The target is a DUF424 family protein from Thermofilum.

Target sequence: MPASNFLVTEGEVSLILRVHREQGYTIVAICDKELLGRTIVQGDLQLHISEEFFAGDEVDAHDVREIAERISTADSVVAFGEKACKALQRIYPSVSEAVVTVGGVPHVQVFRTLIE

Starting minibinder sequence: MRRRRARARRRRKGFELYGATPSRKGEIYLDQRLSSPDGDAVPLRFRADSEEELYRATFEILRIMDEAEDFDEAKARLEELAEELNR

Predicted structure:
């Protein structure tokens, strides 16, 4: 594949990361870029990847250091999508026990009282 | 080191809350598990009628997680919040 890492990196490896701050608490919302704005359905279950909650900065899913820095002060992290969940699991391995898949889309939310 | 007004919560309290946010028939749920360092786990479900209510409930949960001194206090206060959100 000649010089295609631009296109592949931009399309397949991008996450969207949003920071919410209120009352001294921080929530970081991360989703796979291609999921933004979608509603995923499986039977009577659904996941809505809300633009109001998730729209934010584009981040390379392979940039583990940047992602870790962005979530280091987060009191809660919400991750929707395979790449987002893998990135979160790399930083907080214990969340793997709580990941739930709906319509082929994994997701998890963590509330932390401590940062390891 | 940050010197700003950021919260300095670098210590373990020995409990964590994590889970998932499915919805069903237009109802939104935060399905969570509060875990203790001893391996105890308590399932908790926080109901919301809208994404706005879910957002606000998330910050109330964060406040409880921050203020509670131990697993038993966190459990009791989170169960009370879940009851309020259910009706």
């Amino acid at each position: 594949m000649p010089a295609s890492n631009f296109l592949v990196t931009e399309g397949e490896v991008s996450l969207i990361l949003r920071v919410h701050r209120e009352q001294g608490y921080t929530i970081v919302a991360i989703c796979d870029k291609e999921l933004l704005g979608r509603t995923i359905v499986q039977g009577d279950l659904q996941l809505h990847i809300s633009e109001e909650f998730f729209a934010g900065d584009e981040v390379d899913a392979h940039d583990v250091r940047e992602i870790a820095e962005r979530i280091s002060t987060a009191d809660s992290v919400v991750a929707f999508g395979e790449k987002a969940c893998k990135a979160l699991q790399r930083i907080y391995p214990s969340v793997s026990e709580a990941v739930v898949t709906v319509g082929g889309v994994p997701h998890v939310q963590v509330f932390r009282t401590l940062i390891e | 080191m940050r010197r700003r007004r950021a919260r300095a919560r670098r210590r373990r309290k020995g409990f964590e809350l994590y889970g998932a946010t499915p919805s069903r028939k237009g109802e939104i749920y935060l399905d969570q598990r509060l875990s203790s360092p001893d391996g105890d786990a308590v399932p908790l479900r926080f109901r919301a009628d809208s994404e706005e209510e879910l957002y606000r409930a998330t910050f109330e949960i964060l406040r409880i997680m921050d203020e509670a001194e131990d697993f038993d206090e966190a459990k009791a206060r989170l169960e009370e919040l879940a009851e309020e959100l259910n009706r």

Every structure and binding effect described here is a computational prediction, not a measurement.

## Trial 1: L30Y/L62F

In the starting design, our first parent, strand residue Leu30 grazes the target's Gln109 and Phe111, while helix residue Leu62 rests against target Tyr25, Ile27, Asp75, Ser76 and Phe111. Do aromatic rings serve better?

Prediction: The pair is computed to be unfavorable, so the parent stays. Tyr30 makes fuller contact and Phe62 keeps the same neighbors, but binder Glu51 loses its hydrogen bonds to target His48 and Ser50. The bulkier rings may shift the binder's seating.

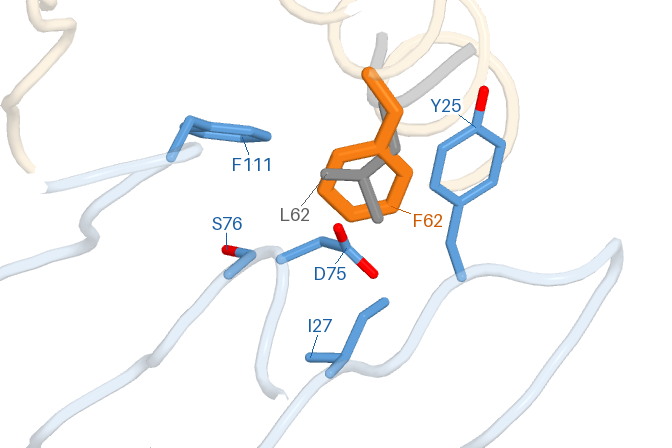
L62F beside Tyr25, Ile27 and Phe111, with the old side chain gray, the new one orange and target residues blue. Only one of the repeated predictions is pictured each time, with dashes for its possible hydrogen bonds; the description keeps to bonds found in a majority of the models.

## Trial 2: Y18F/A20M

On the binder's first strand, Tyr18 hydrogen-bonds to target Glu97 and touches Ala98 and Val110. Ala20 sits against target Val100 and His107. What happens when both become more hydrophobic?

Prediction: The result is computed to be strongly unfavorable, and the parent is kept. No reliable bound arrangement emerges, so contacts cannot explain it. Methionine may be too large for alanine's place, though the pair leaves this untested.

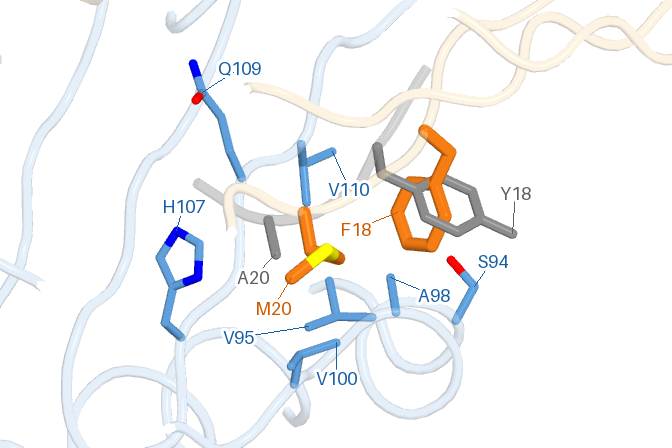
Y18F/A20M with target Ala98, Val100, His107 and Val110.

## Trial 3: Y18T/T21I

Binder Tyr18 contacts target Glu97, Ala98 and Val110, and loop residue Thr21 has a backbone hydrogen bond to target His107. How does a smaller side chain at 18 fare alongside a nonpolar one at 21?

Prediction: This combination is computed to be favorable and becomes the parent. Thr18 retains only Val110. Ile21 keeps the backbone bond and adds packing against target Phe80, His107 and Gln109, while binder Glu16 gains a salt bridge to target Arg112. Burying isoleucine plausibly outweighs the lost tyrosine contacts.

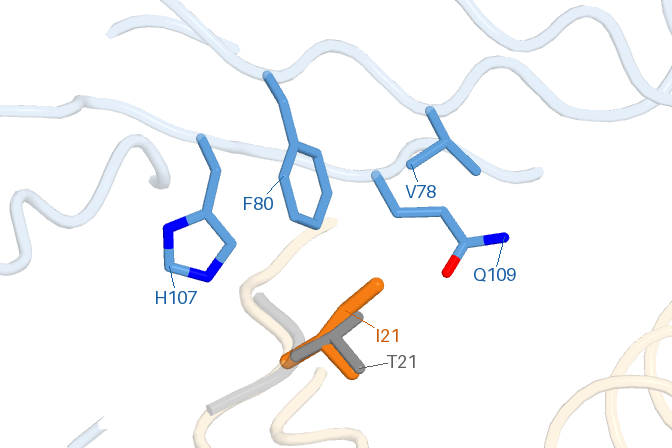
T21I among target Val78, Phe80, His107 and Gln109.

## Trial 4: K13M/R24W

In the binder's loops, Lys13 leans on target Thr113, and Arg24 lies against target Asp44 and Leu45. Are these positive charges dispensable?

Prediction: Replacing them is computed to be very unfavorable, and the parent stands. Met13 only brushes Thr113, Trp24 keeps arginine's neighbors, and binder Ile21 loses target Gln109. Tryptophan cannot complement the negative Asp44, which may account for part of the cost.

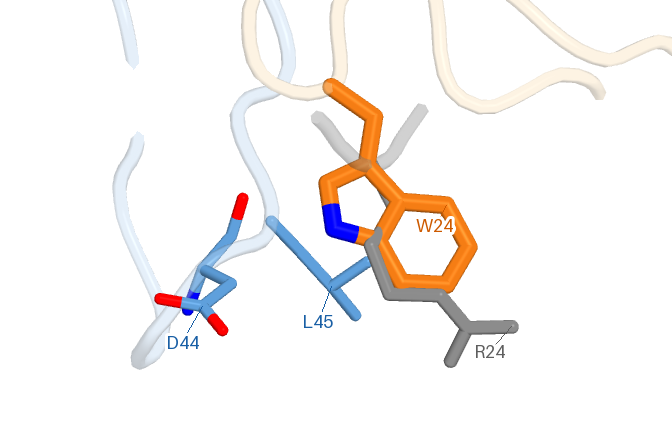
R24W next to target Asp44 and Leu45.

## Trial 5: A6R/A20S

Binder Ala6 has no lasting contact with the target, while Ala20 meets target Val100 and His107. What do an added charge and a small hydroxyl group do?

Prediction: Together they are computed to be favorable, giving a new parent. Arg6 stays clear of the target, and Ser20 keeps alanine's partners. Binder Phe15 gains a backbone hydrogen bond to target Thr113, although the Glu16 salt bridge disappears. These contacts do not clearly explain the gain, but serine, unlike methionine, preserves a small side chain at 20.

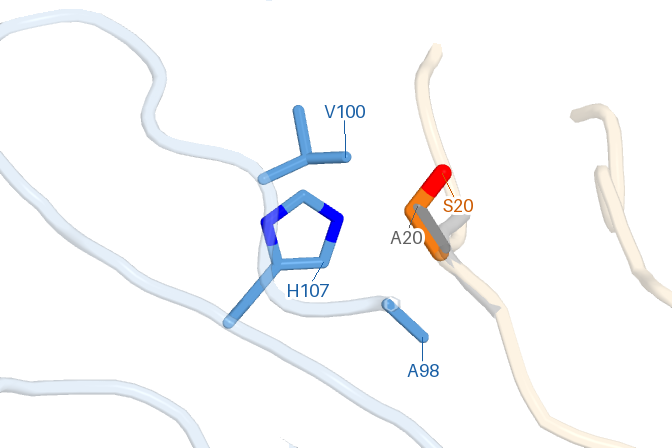
A20S near target Ala98, Val100 and His107.

## Trial 6: F15L/L17M/Y55I

Binder Phe15 touches and hydrogen-bonds to target Thr113, and Leu17 pairs its backbone with target Phe111 while lying against it. Helix residue Tyr55 contacts target His20, Glu22 and Phe53, hydrogen-bonding to Glu22. What follows when all three take different nonpolar side chains?

Prediction: The set is computed to be favorable and is carried forward. Leu15 adds backbone pairing with Thr113, Met17 preserves leucine's contacts, and Ile55 keeps His20 and Phe53 but releases Glu22. Binder Glu16 regains target Arg112, and Ile21 reaches target Val78. Longer strand pairing is a likely contributor, though no replacement can be credited alone.

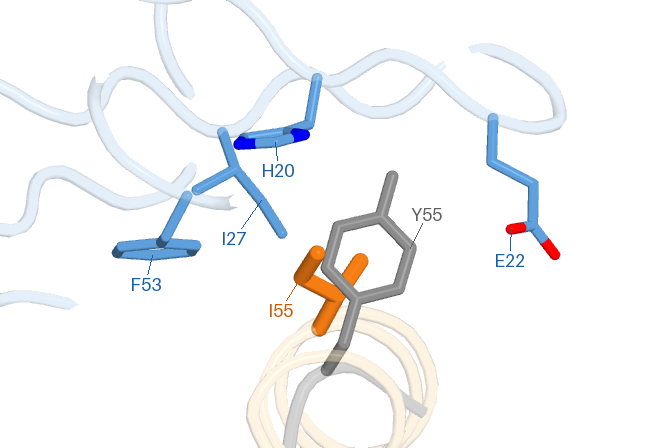
Y55I with target His20, Glu22, Ile27 and Phe53.

## Trial 7: R7F/G19A/P22F

Binder Arg7 makes no persistent target contact. Gly19 pairs its backbone with target Gln109, and loop residue Pro22 skims target Leu45, Gln46, Leu47 and His107. Is more hydrophobic surface useful here?

Prediction: The trio is computed to be markedly unfavorable and is dropped. Phe7 finds no partner, Ala19 keeps the pairing and presses against Gln109, and Phe22 meets Leu45. However, binder Leu15 loses its backbone pairing, Glu16 its salt bridge and Thr18 its contact with target Val110. Crowding at 19 or losing proline's rigidity may displace the strand.

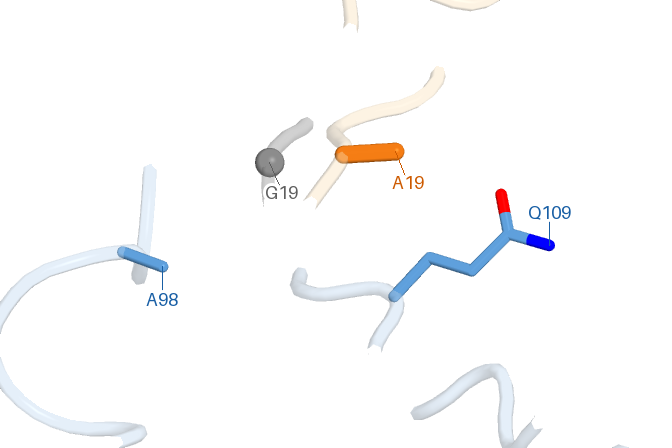
G19A beside target Ala98 and Gln109.

## Trial 8: E51D/L54P

In the binder's second helix, Glu51 touches target Ser50 and Leu54 touches target Phe53. How do a shorter acid and a proline fare?

Prediction: The computed effect is unfavorable, leaving the parent in place. Both contacts survive, and Asp51 adds a hydrogen bond to target His48. Yet binder Glu52 now approaches the target's own Glu52. That repulsion, or proline's tendency to distort helices, could outweigh the new bond.

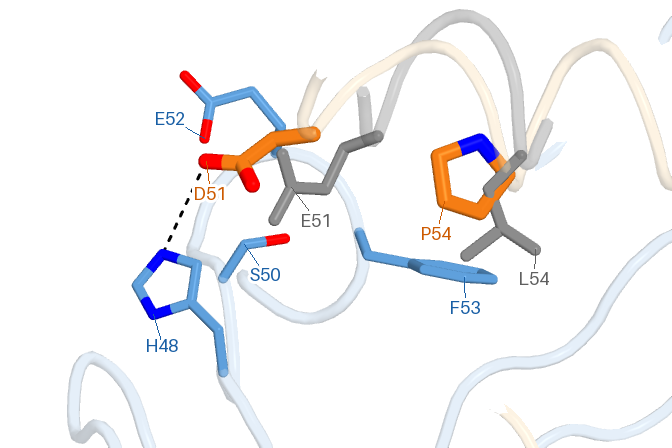
E51D/L54P near target His48, Ser50, Glu52 and Phe53.

## Trial 9: T18Y/F59V

Binder Thr18 contacts target Val110, and helix residue Phe59 spreads across target His20, Arg21, Glu22, Tyr25 and Ile27. What comes of restoring one ring while removing another?

Prediction: The exchange is computed to be roughly neutral, so the parent remains. Tyr18 adds target Ala98, while Val59 touches only Glu22, Gln23 and Tyr25. The effects may cancel, or both positions may be tolerant.

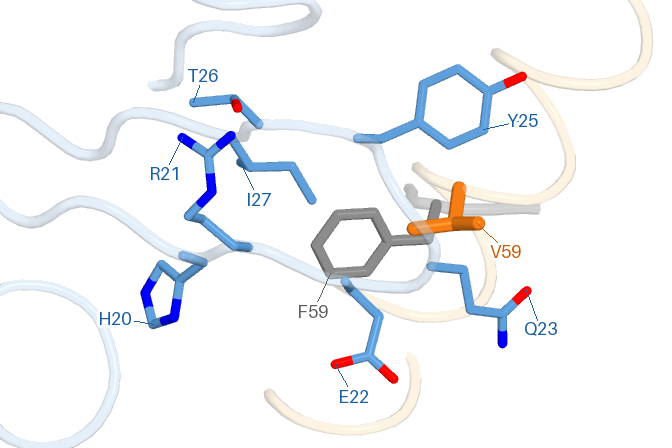
F59V with target His20, Glu22, Gln23, Tyr25 and Ile27.

## Trial 10: R7F/S23R

Binder Arg7 has no regular partner, and loop residue Ser23 touches target Gln46 and pairs with its backbone. Does larger bulk at these positions matter?

Prediction: Little change is computed, and the parent is retained. Phe7 remains unengaged, while Arg23 keeps the Gln46 contacts and reaches target His48. Backbone pairing probably matters more than the side chain at 23. The result also points away from R7F as the cause in trial 7.

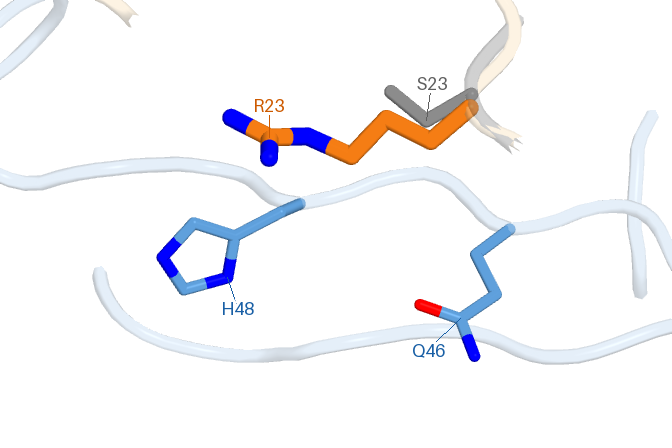
S23R beside target Gln46 and His48.

## Trial 11: K13E/G14R

In this parent, binder Lys13 has no consistent target contact, and its loop neighbor Gly14 just reaches target Thr113. What if one charge is reversed and another added?

Prediction: The pair is computed to be about neutral and is not adopted. Glu13 has no partner, and Arg14 settles against target Leu114 and Ile115. Contact with the target's tail seems to add little.

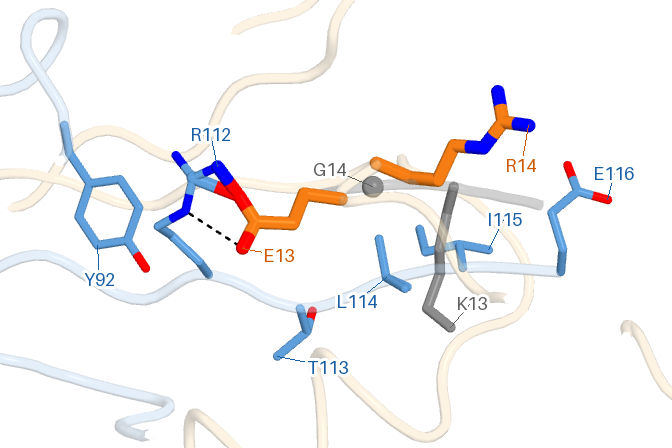
K13E/G14R near target Arg112, Thr113, Leu114 and Ile115.

## Trial 12: G14T/E51S

Binder Gly14 lightly touches target Thr113, and Glu51 rests against target Ser50. Do hydroxyl-bearing side chains suit these sites?

Prediction: They are computed to be highly unfavorable, so the parent holds. Thr14 makes no stable contact, and Ser51 hydrogen-bonds to Ser50. The contacts do not explain so large a loss. Both trials that shorten Glu51 fare poorly, but each includes another replacement.

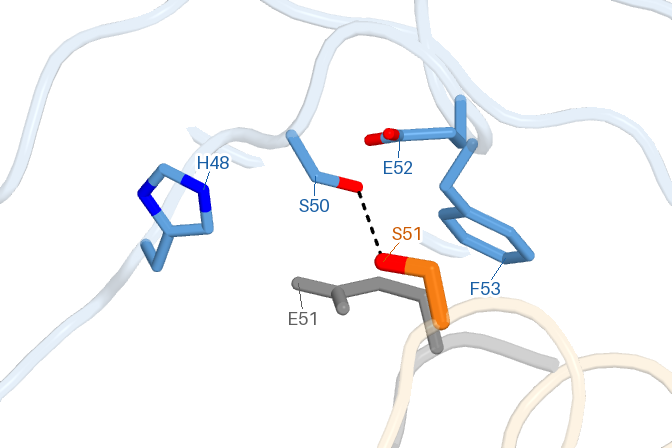
E51S with target His48, Ser50, Glu52 and Phe53.

## Trial 13: R10K/L30V

Arg10, in the binder's first helix, has no lasting target partner, and Leu30 grazes target Gln109 and Phe111. How much can conservative replacements change?

Prediction: These are computed to be strongly unfavorable and are discarded. Lys10 brushes target Ile115, Val30 brushes only Gln109, and binder Thr58 loses its hydrogen bond to Gln109. With tyrosine and valine both appearing in poorer designs, leucine may be the right size to support this region.

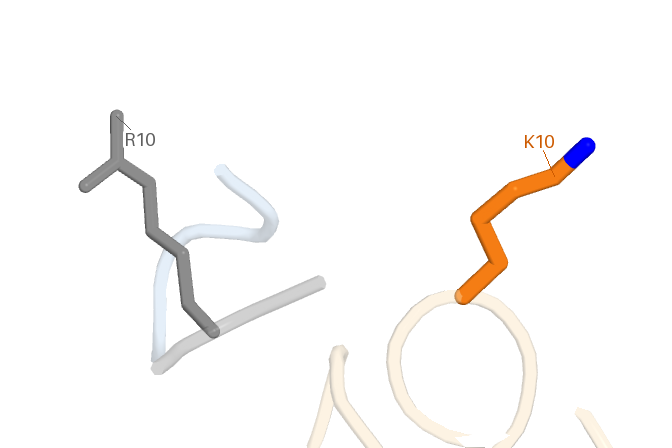
R10K, with the old binder laid onto the new pose and no target residue close enough to draw.

## Trial 14: I61M/R63H/M65T

Along the binder's second helix, Ile61 contacts target Phe111, Arg63 lies against target Tyr25, and Met65 spans target Phe111 and Thr113. How does reshaping this stretch play out?

Prediction: A large unfavorable effect is computed, and the parent continues. Met61 retains Phe111, but His63 scarcely reaches Tyr25 and Thr65 loses both partners. Binder Leu15's hydrogen bonds and Glu16's salt bridge also vanish. Methionine's reach at 65 may help seat the neighboring strand.

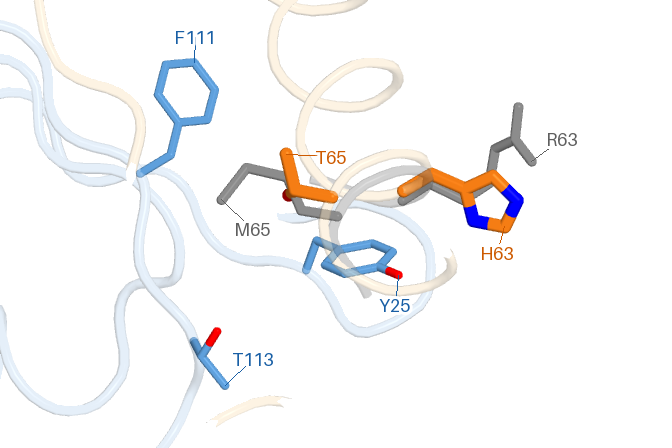
R63H/M65T with target Tyr25, Phe111 and Thr113.

## Trial 15: M17L/I21T

Binder Met17 pairs with and lies against target Phe111. Ile21 nestles among target Val78, Phe80 and Gln109, with a backbone bond to His107. What happens when both revert to their starting residues?

Prediction: The reversion is computed to be very unfavorable and is set aside. Leu17 matches methionine's contacts. Thr21 keeps His107 and hydrogen-bonds to Gln109 but gives up the packing, while binder Thr58 loses its own bond to Gln109. Together with trial 3, this suggests that the patch prefers a nonpolar side chain.

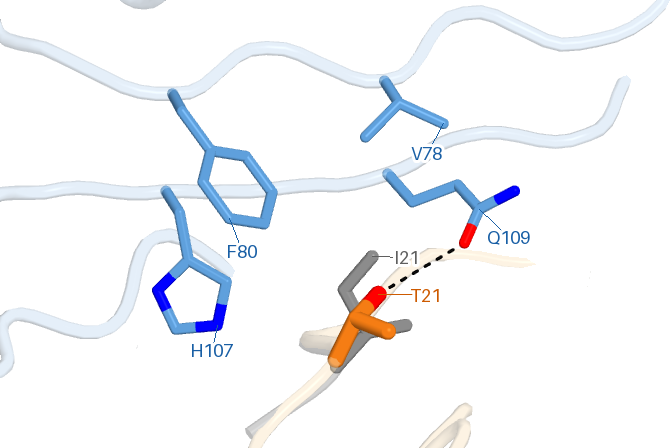
I21T among target Val78, Phe80, His107 and Gln109.

## Trial 16: R9K/R63W

Binder Arg9 has no persistent target contact, while Arg63 rests on target Tyr25. Does lysine at 9 with a broad ring at 63 make a difference?

Prediction: The outcome is computed to be essentially unchanged, and the parent stays. Lys9 remains free, and Trp63 keeps the Tyr25 contact. Reaching that ring may matter more than carrying a charge.

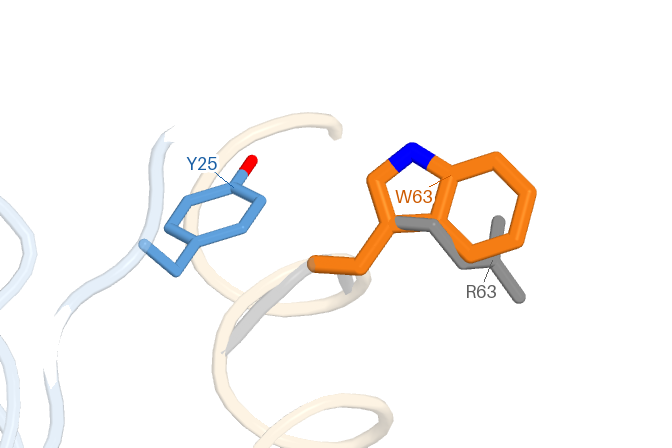
R63W beside target Tyr25.

## The resulting design

The best design comes from trial 6 and carries A6R/F15L/L17M/Y18T/A20S/T21I/Y55I. It is computed to be far more favorable than the start, with a confidently predicted interface.

Final sequence: MRRRRRRARRRRKGLEMTGSIPSRKGEIYLDQRLSSPDGDAVPLRFRADSEEELIRATFEILRIMDEAEDFDEAKARLEELAEELNR

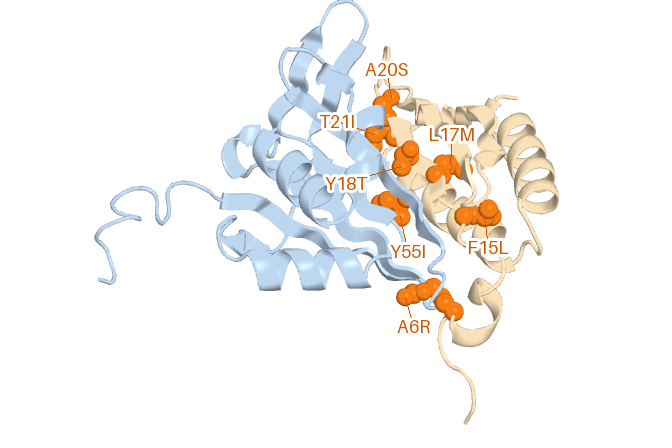
The final complex, with the target pale blue, the binder pale orange and side chains that differ from the start shown as orange spheres.

## What the target wants

The predictions favor a binder strand whose backbone pairs with target Thr113, Phe111 and Gln109 through positions 15, 17 and 19, continuing to His107 and Gln46 through 21 and 23. The better designs keep glycine at 19, a small residue at 20 and nonpolar isoleucine at 21 against target Val78 and Phe80. Binder Glu16 and Arg24 supply complementary charges for target Arg112 and Asp44.

On the binder's helix, the predictions favor hydrophobic cover: Leu54 and Ile55 for target Phe53, Ile61, Leu62 and Met65 for Phe111, and Leu62 with a long or broad residue at 63 for Tyr25. Binder Thr58 and Asp66 add hydrogen bonds to target Gln109 and Tyr25. Binder positions 7, 9, 13 and 23 appear tolerant.

The predictions argue against added bulk at binder positions 19, 20 and 22, resizing Leu30, removing Arg24's charge, shortening Glu51 or Met65, and putting proline in the helix. Because every trial combines replacements, these preferences remain inferences.